# Mutating a minibinder against ThiS

Our target is the sulfur carrier protein ThiS from Parashewanella.

Target sequence: MIQINYNGDQISIDKNSTILSAIEQAILLRDESISLKGIAVVYNNKVLPRRLWTETVCQQSDELQVFQAVAGG

Starting binder: SLSSKERREAMKELVKALKKEYKGDDAEDIAEAIVIIFFNYKERGDKSAKKALARLAQKNPDVKDILVNYGFDIEEQ

The two are predicted to dock like this:
């Protein structure tokens, strides 16, 4: 297990998790109702495009922010 | 929960990222992320970020389509 910051909260996820897997684990751990469609991912202060979600492995103490689309702002 | 100052700084970095990548394979995803974050931060009044996004939309039709799909108002002639 490693510890990451997810949306301002520390959570424990499996070691060697991709960003995609980390998001899925975070959603389950927090009992969230989030679709992976229409979200933005910021990884260590950089926007992470969807292509890299399965290619980037989380590290200990990483910061991960997930934003959901809002209607009409 | 970022402060207004922190949100403005984050938007500057996101716009910088899109300017760097708007011709690349990731442009659509980065544009989508930026507009989602823009509306989350309620930064519709940030004229600098809005102007930069509109300019990049004129340069890449796929970026434009993403922004319009999320309700971003692109200025027309």
């Amino acid at each position: 297990m490693i510890q990451i910051n997810y949306n301002g909260d520390q959570i424990s996820i499996d070691k060697n998790s991709t960003i995609l897997s980390a998001i899925e684990q975070a959603i389950l751990l927090r009992d969230e109702s989030i679709s992976l469609k229409g979200i933005a991912v910021v990884y260590n202060n950089k926007v992470l495009p969807r292509r890299l979600w399965t290619e980037t492995v989380c590290q200990q103490s990483d910061e991960l922010q997930v934003f959901q689309a809002v209607a009409g702002g | 929960s970022l402060s207004s100052k922190e949100r403005r700084e984050a938007m500057k970095e996101l716009v910088k990222a899109l300017k760097k990548e708007y011709k690349g394979d990731d442009a659509e995803d980065i544009a989508e992320a930026i507009v989602i974050i823009f509306f989350n931060y309620k930064e519709r009044g940030d004229k600098s970020a809005k102007k930069a996004l509109a300019r990049l939309a004129q340069k890449n039709p796929d970026v434009k389509d993403i922004l319009v799909n999320y309700g971003f108002d692109i200025e027309e002639q």

Nothing here is measured in a lab: every structure and every outcome is a computer prediction.

## F39M+N40T

We begin in the binder's second helix. F39 grazes the target's V70, while N40 rests on target F67 and hydrogen-bonds to the backbone of Q68.

In terms of predicted binding, F39M+N40T is a large improvement over the starting design. M39 has no steady partner, and T40 keeps only F67. The binder shifts, giving up some contacts but bringing its I30 onto target P49, and its S48 and A49 onto F67. That reseating may explain the gain, though we can't credit either mutation alone. This becomes our template, the best design so far, on which we build.

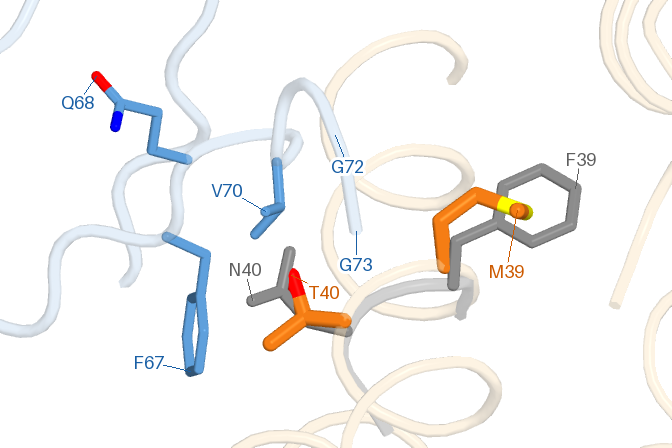
Here are F39M and N40T near target F67, Q68 and V70, with old side chains gray, new ones orange and target residues blue. Each close-up shows one of several predicted models, with close polar atoms joined by dashes; the text goes by what most predictions agree on, which may be fewer bonds.

## D26Y+D29E

Now look toward the start of that helix. D26 touches target P49 and forms a salt bridge with R51. D29 lies against target P49 and R50, hydrogen-bonding to the R50 backbone.

What D26Y+D29E does, basically, is sharply reduce predicted binding. No reliable placement of the binder emerges, so we have no new contacts to read. Perhaps the longer side chains don't fit where the aspartates do.

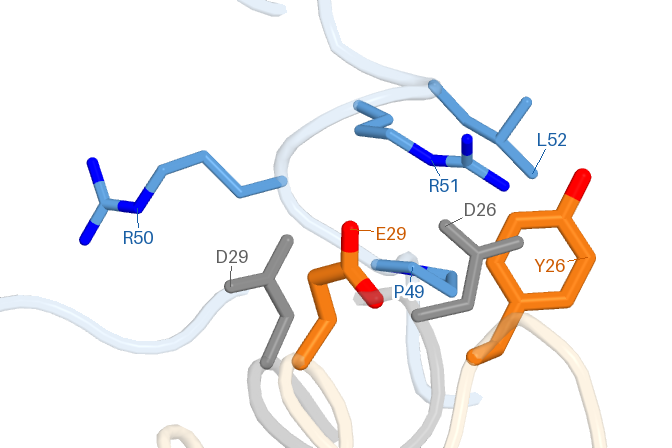
D26Y and D29E are shown with target P49, R50 and R51.

## D26S+K59F

This variant changes D26, the partner of target P49 and R51, along with K59 in helix 3, which has no stable target contact.

The D26S+K59F variant is predicted to bind the target far worse. S26 only brushes its partners, and binder R55 loses a hydrogen bond to target N45. The binder's D25 picks up the R51 salt bridge, so the trouble may be looser packing on P49, although F59, still without a partner, could contribute.

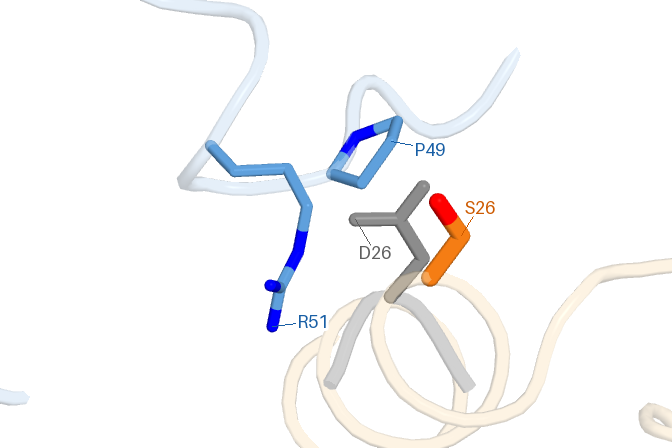
D26S appears beside target P49 and R51.

## A52V

Next comes a single mutation in helix 3, where A52 makes no lasting contact with the target.

With A52V, predicted binding improves. The valine reaches target V42 and F67, and its two extra methyl groups probably fill a gap beside those hydrophobic side chains. Here we can assign the credit, and V52 joins the template.

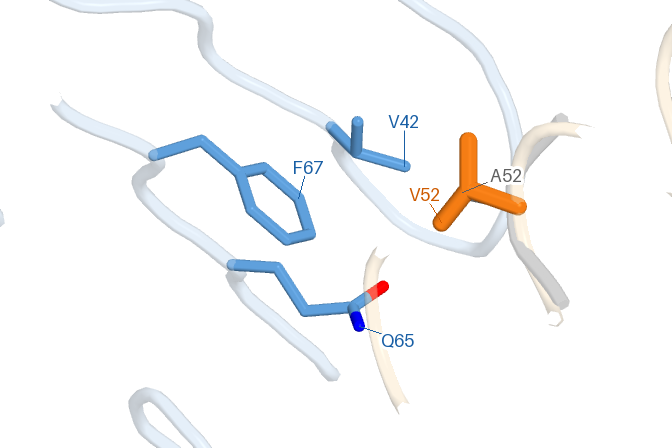
A52V is drawn with target V42, Q65 and F67.

## D26A+D29W

Back to the binder's aspartates: D26 meets target P49 and R51, and D29 meets P49 and R50.

In terms of modelled binding, D26A+D29W is a big step backward from the template. A26 hardly reaches R51, which pairs with binder D25 instead. W29 still lies against P49 and R50, but without the backbone hydrogen bond. Bulk seems a poor substitute for these short, polar side chains, though we can't divide the blame.

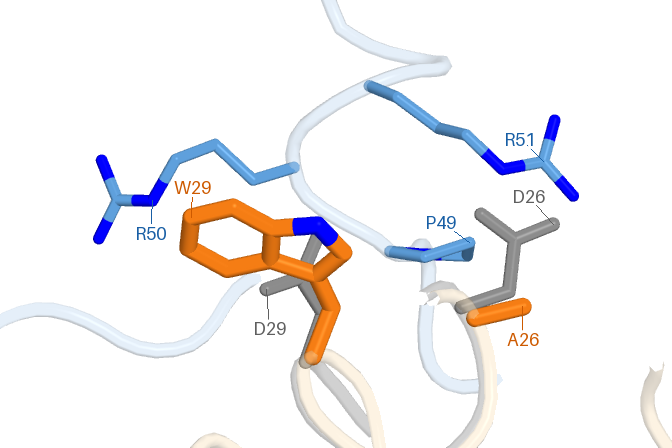
We see D26A and D29W with target P49, R50 and R51.

## V52F+R55L

In helix 3, V52 sits against target V42 and F67, and R55 leans on target N45.

What V52F+R55L does, basically, is leave predicted binding as it was. F52 keeps V42 and trades F67 for target N45 and V47, while binder L56 loses its hold on V47. L55 still touches N45. The contacts look redistributed with little net benefit, and the template stays.

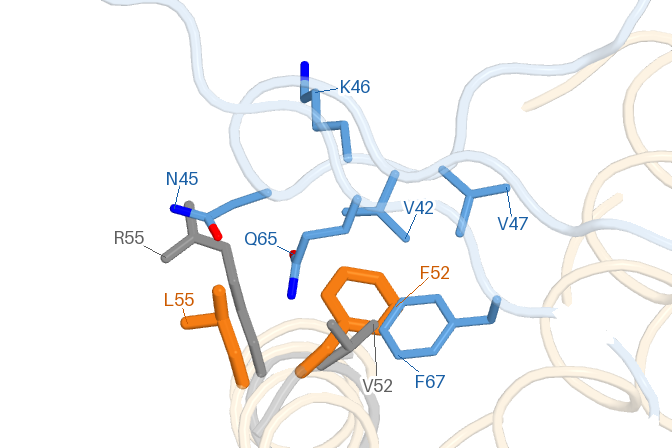
V52F and R55L appear among target V42, N45, V47 and F67.

## A49W+R55Q

Staying in helix 3, we have A49, which touches target F67, and again R55, next to target N45.

The A49W+R55Q variant is expected to bind the target much worse. W49 touches F67, but binder S48 and V52 come off that ring, and binder I37 leaves target A40. Q55 scarcely reaches N45. New hydrogen bonds form elsewhere, apparently without compensating. The tryptophan may crowd its neighbors, and the weaker N45 contact may also matter.

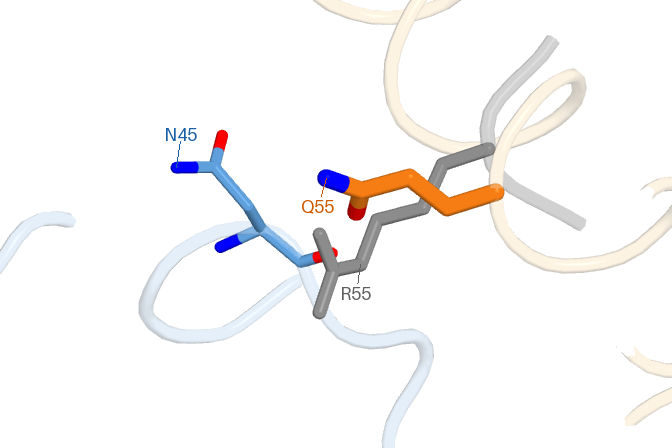
R55Q is shown by target N45, with the old binder laid onto the new pose.

## I36A+V52I

I36, in helix 2, spreads across target I39, A40, F67, Q68 and A69. Binder V52 contacts target V42 and F67.

With I36A+V52I, computed binding weakens. A36 retains only A69, whereas I52 keeps the valine's partners. Binder A49 also loses F67, while S48 gains a hydrogen bond to target Q65. The likeliest cost is the hydrophobic packing lost at position 36, though this pair doesn't isolate it.

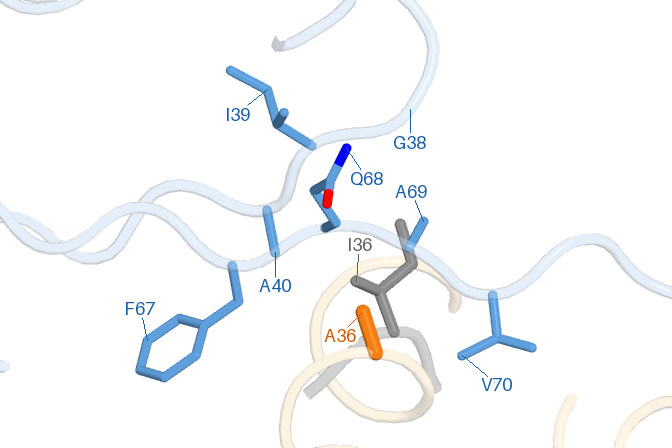
I36A is drawn with target I39, A40, F67, Q68 and A69.

## D46N+R55H

D46 lies in a binder loop and just skims target F67, while binder R55 rests against target N45.

In terms of predicted binding, D46N+R55H is neither a gain nor a loss relative to the template. N46 stays marginal, and H55 keeps the N45 contact. Neither original charge seems essential, but we carry neither mutation forward.

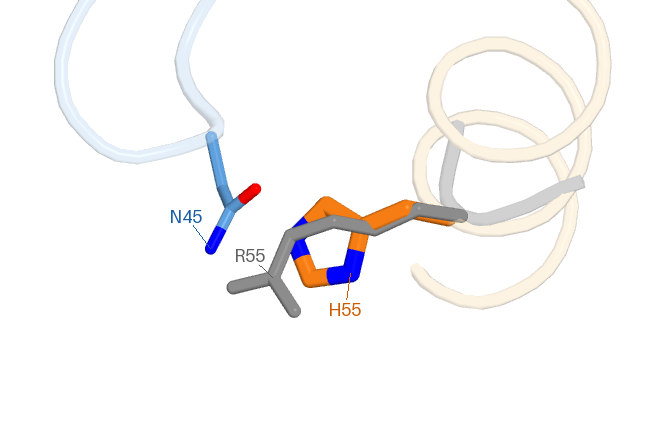
Here is R55H next to target N45.

## D26E

This mutation lengthens binder D26 by one carbon and keeps its charge. The aspartate touches target P49 and pairs with R51.

What D26E does, basically, is leave expected binding unchanged. E26 stays on P49, and binder D25 takes over the R51 salt bridge. D25 does the same in the serine variant, which fares much worse, so holding P49 may be the difference. The template keeps D26.

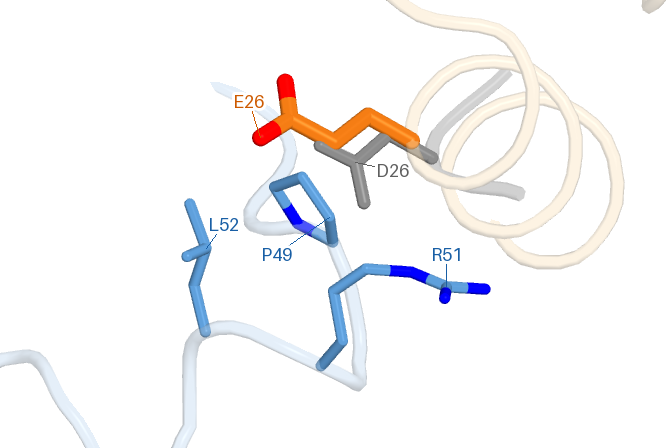
D26E appears with target P49, R51 and L52.

## R44I+L56A

In the template, R44 of helix 2 hydrogen-bonds to the backbone of target Q68, and L56 of helix 3 covers target V47.

The R44I+L56A variant binds the target far worse in the prediction. Its position on the target is too uncertain for contacts to explain the result. Removing a polar link and a hydrophobic support together may simply be too much.

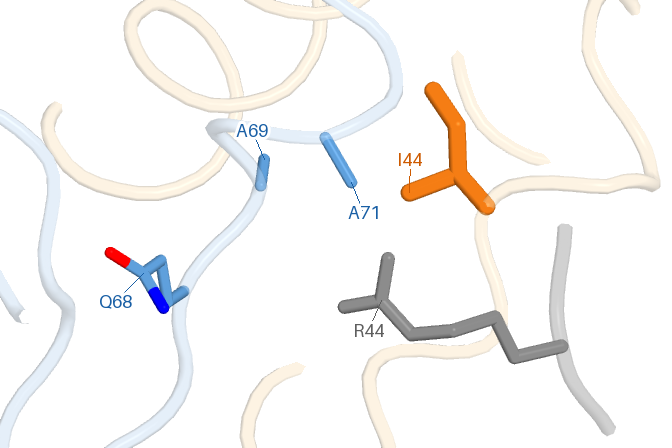
R44I is shown near target Q68, A69 and A71, with the variant laid onto the earlier design's pose.

## T40N+K50A

Here binder T40, which rests on target F67, returns to asparagine. K50, in helix 3, has no regular partner on the target.

With T40N+K50A, modelled binding improves. N40 keeps F67 and regains the hydrogen bond to the Q68 backbone, while A50 makes no steady contact. Binder R44 settles on target V70, and I36 lets go of Q68. The restored bond is a plausible reason, though K50A may contribute. This also suggests that our first gain doesn't depend on threonine. Both mutations enter the template.

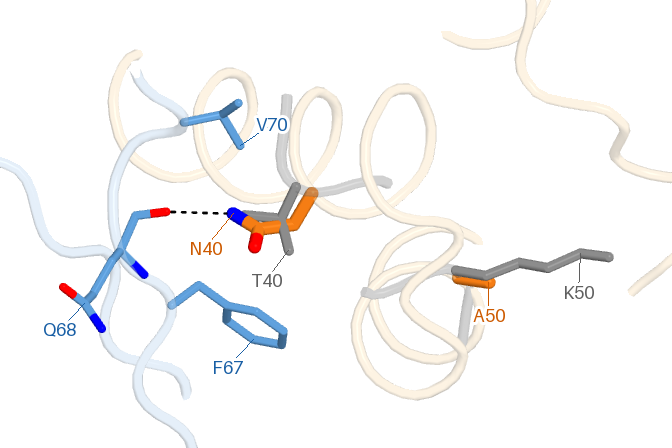
We see T40N and K50A with target F67, Q68 and V70.

## I36L+L56Y

Binder I36 now contacts target I39, A40, F67 and A69, and binder L56 contacts target V47.

In terms of computed binding, I36L+L56Y is a major step backward from the template. L36 loses F67, Y56 finds no stable partner, and the binder shifts, pulling its I30 off target V47 and P49. Leucine is the same size as isoleucine but branches differently, and tyrosine is larger than leucine, so either mutation could spoil the fit.

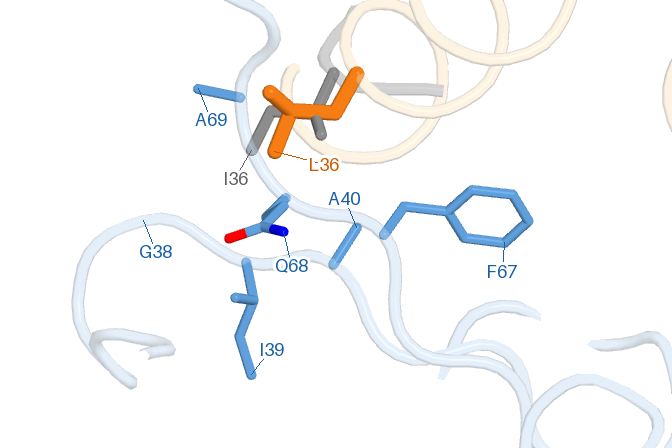
I36L is drawn among target I39, A40, F67 and A69.

## S48R+L56I

Both positions are in helix 3, with S48 against target F67 and L56 against target V47.

What S48R+L56I does, basically, is leave predicted binding about where it was. R48 keeps F67 and reaches target N7, but I56 only grazes V47, and binder R7 loses target G73. Small gains and losses may cancel, and the template stands.

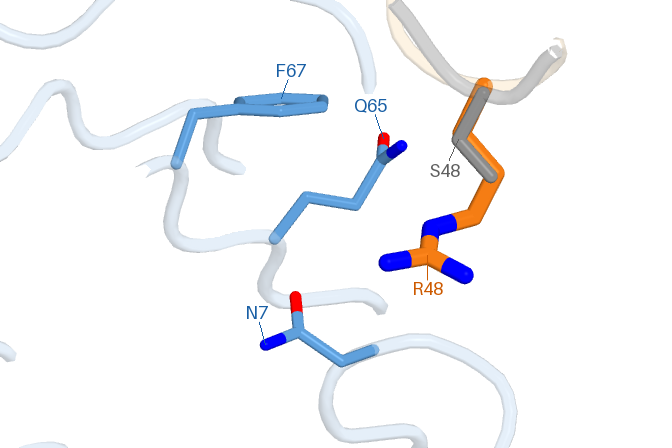
S48R appears with target N7, Q65 and F67.

## A33F+R55F

A33, in helix 2, touches only target A40. Binder R55 both touches and hydrogen-bonds to target N45.

The A33F+R55F variant is predicted to bind the target about as well as the template, which we keep. F33 adds target I39, V47, L48, P49, R50 and W53, and binder D29 and E32 form salt bridges with R50. F55 stays on N45 without the hydrogen bond, while binder R7 and I36 lose target G73 and I39, respectively. Those losses might offset the ring's wider reach.

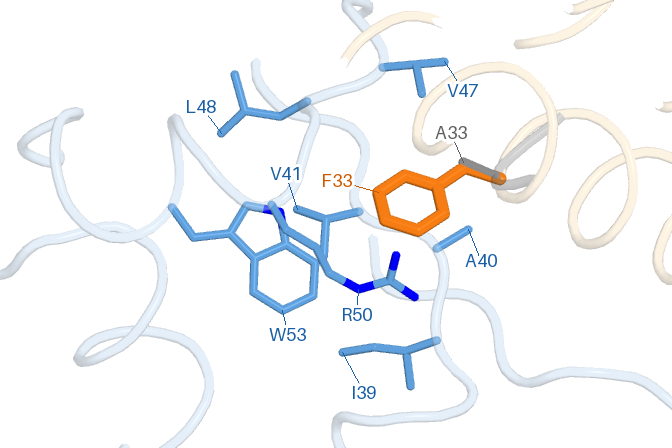
A33F is shown with target residues including A40, V47, L48, R50 and W53.

## A33F+R44V

We take the same mutation at A33, beside target A40, and pair it with one at binder R44, which lies on target V70.

With A33F+R44V, predicted binding holds steady, so the template is unchanged. F33 again reaches widely, both R50 salt bridges appear, and V44 hardly meets V70. The ring has now brought no net gain in two pairings, which its many contacts don't explain.

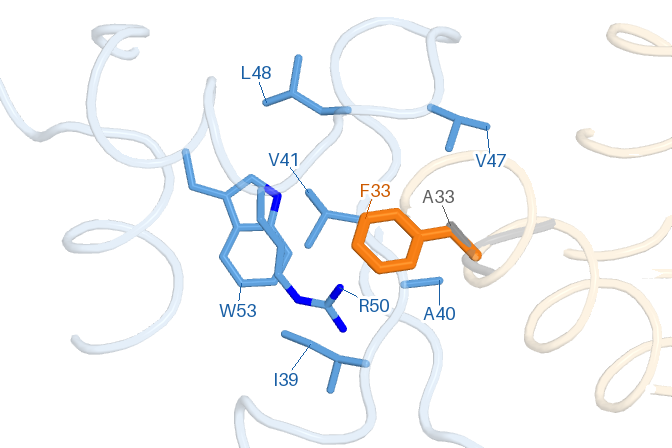
Here is this variant's A33F among target A40, V47, L48, R50 and W53.

## The final design and what ThiS wants

Our best design carries F39M+K50A+A52V, with asparagine restored at position 40. It is predicted to bind far better than the start, through a confidently modelled interface.

Final binder: SLSSKERREAMKELVKALKKEYKGDDAEDIAEAIVIIFMNYKERGDKSAAKVLARLAQKNPDVKDILVNYGFDIEEQ

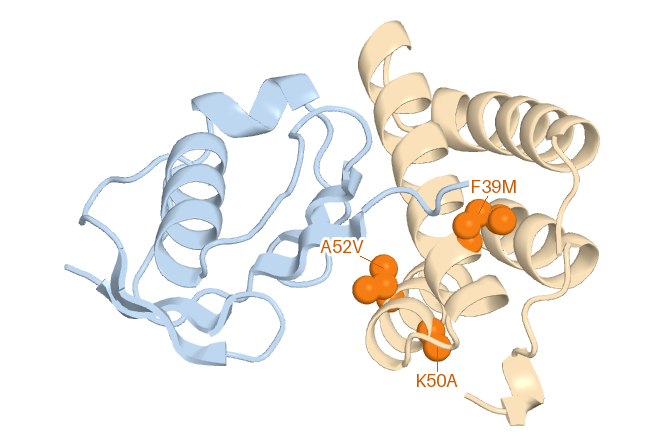
The whole final complex shows the target in pale blue, the binder in pale orange and side chains that differ from the start as orange spheres.

So what do the predictions favor? At the center, they favor closely fitted hydrophobic side chains over target A40, V42 and F67: isoleucines at binder positions 36 and 37, a small residue at 49, and valine at 52, our only gain traced to a single mutation. Beside these, binder N40 bonds to the target's Q68 backbone, M39 and R44 rest on target V70, and I30 and L56 cover target V47.

Facing target P49, R50 and R51, they favor acidic residues: aspartate or glutamate at binder position 26, and aspartate at 29 with its backbone hydrogen bond. Position 55 is more forgiving, since variants with leucine, histidine or phenylalanine keep target N45 and hold their ground.

The warnings all come from paired mutations, so treat them as inferences. The predictions argue against shrinking binder position 26, replacing both aspartates, trimming or reshaping I36, putting tryptophan at 49, or swapping L56 for alanine or tyrosine. Phenylalanine at 33 or 52 is tolerated, but touching more of this target doesn't necessarily improve predicted binding.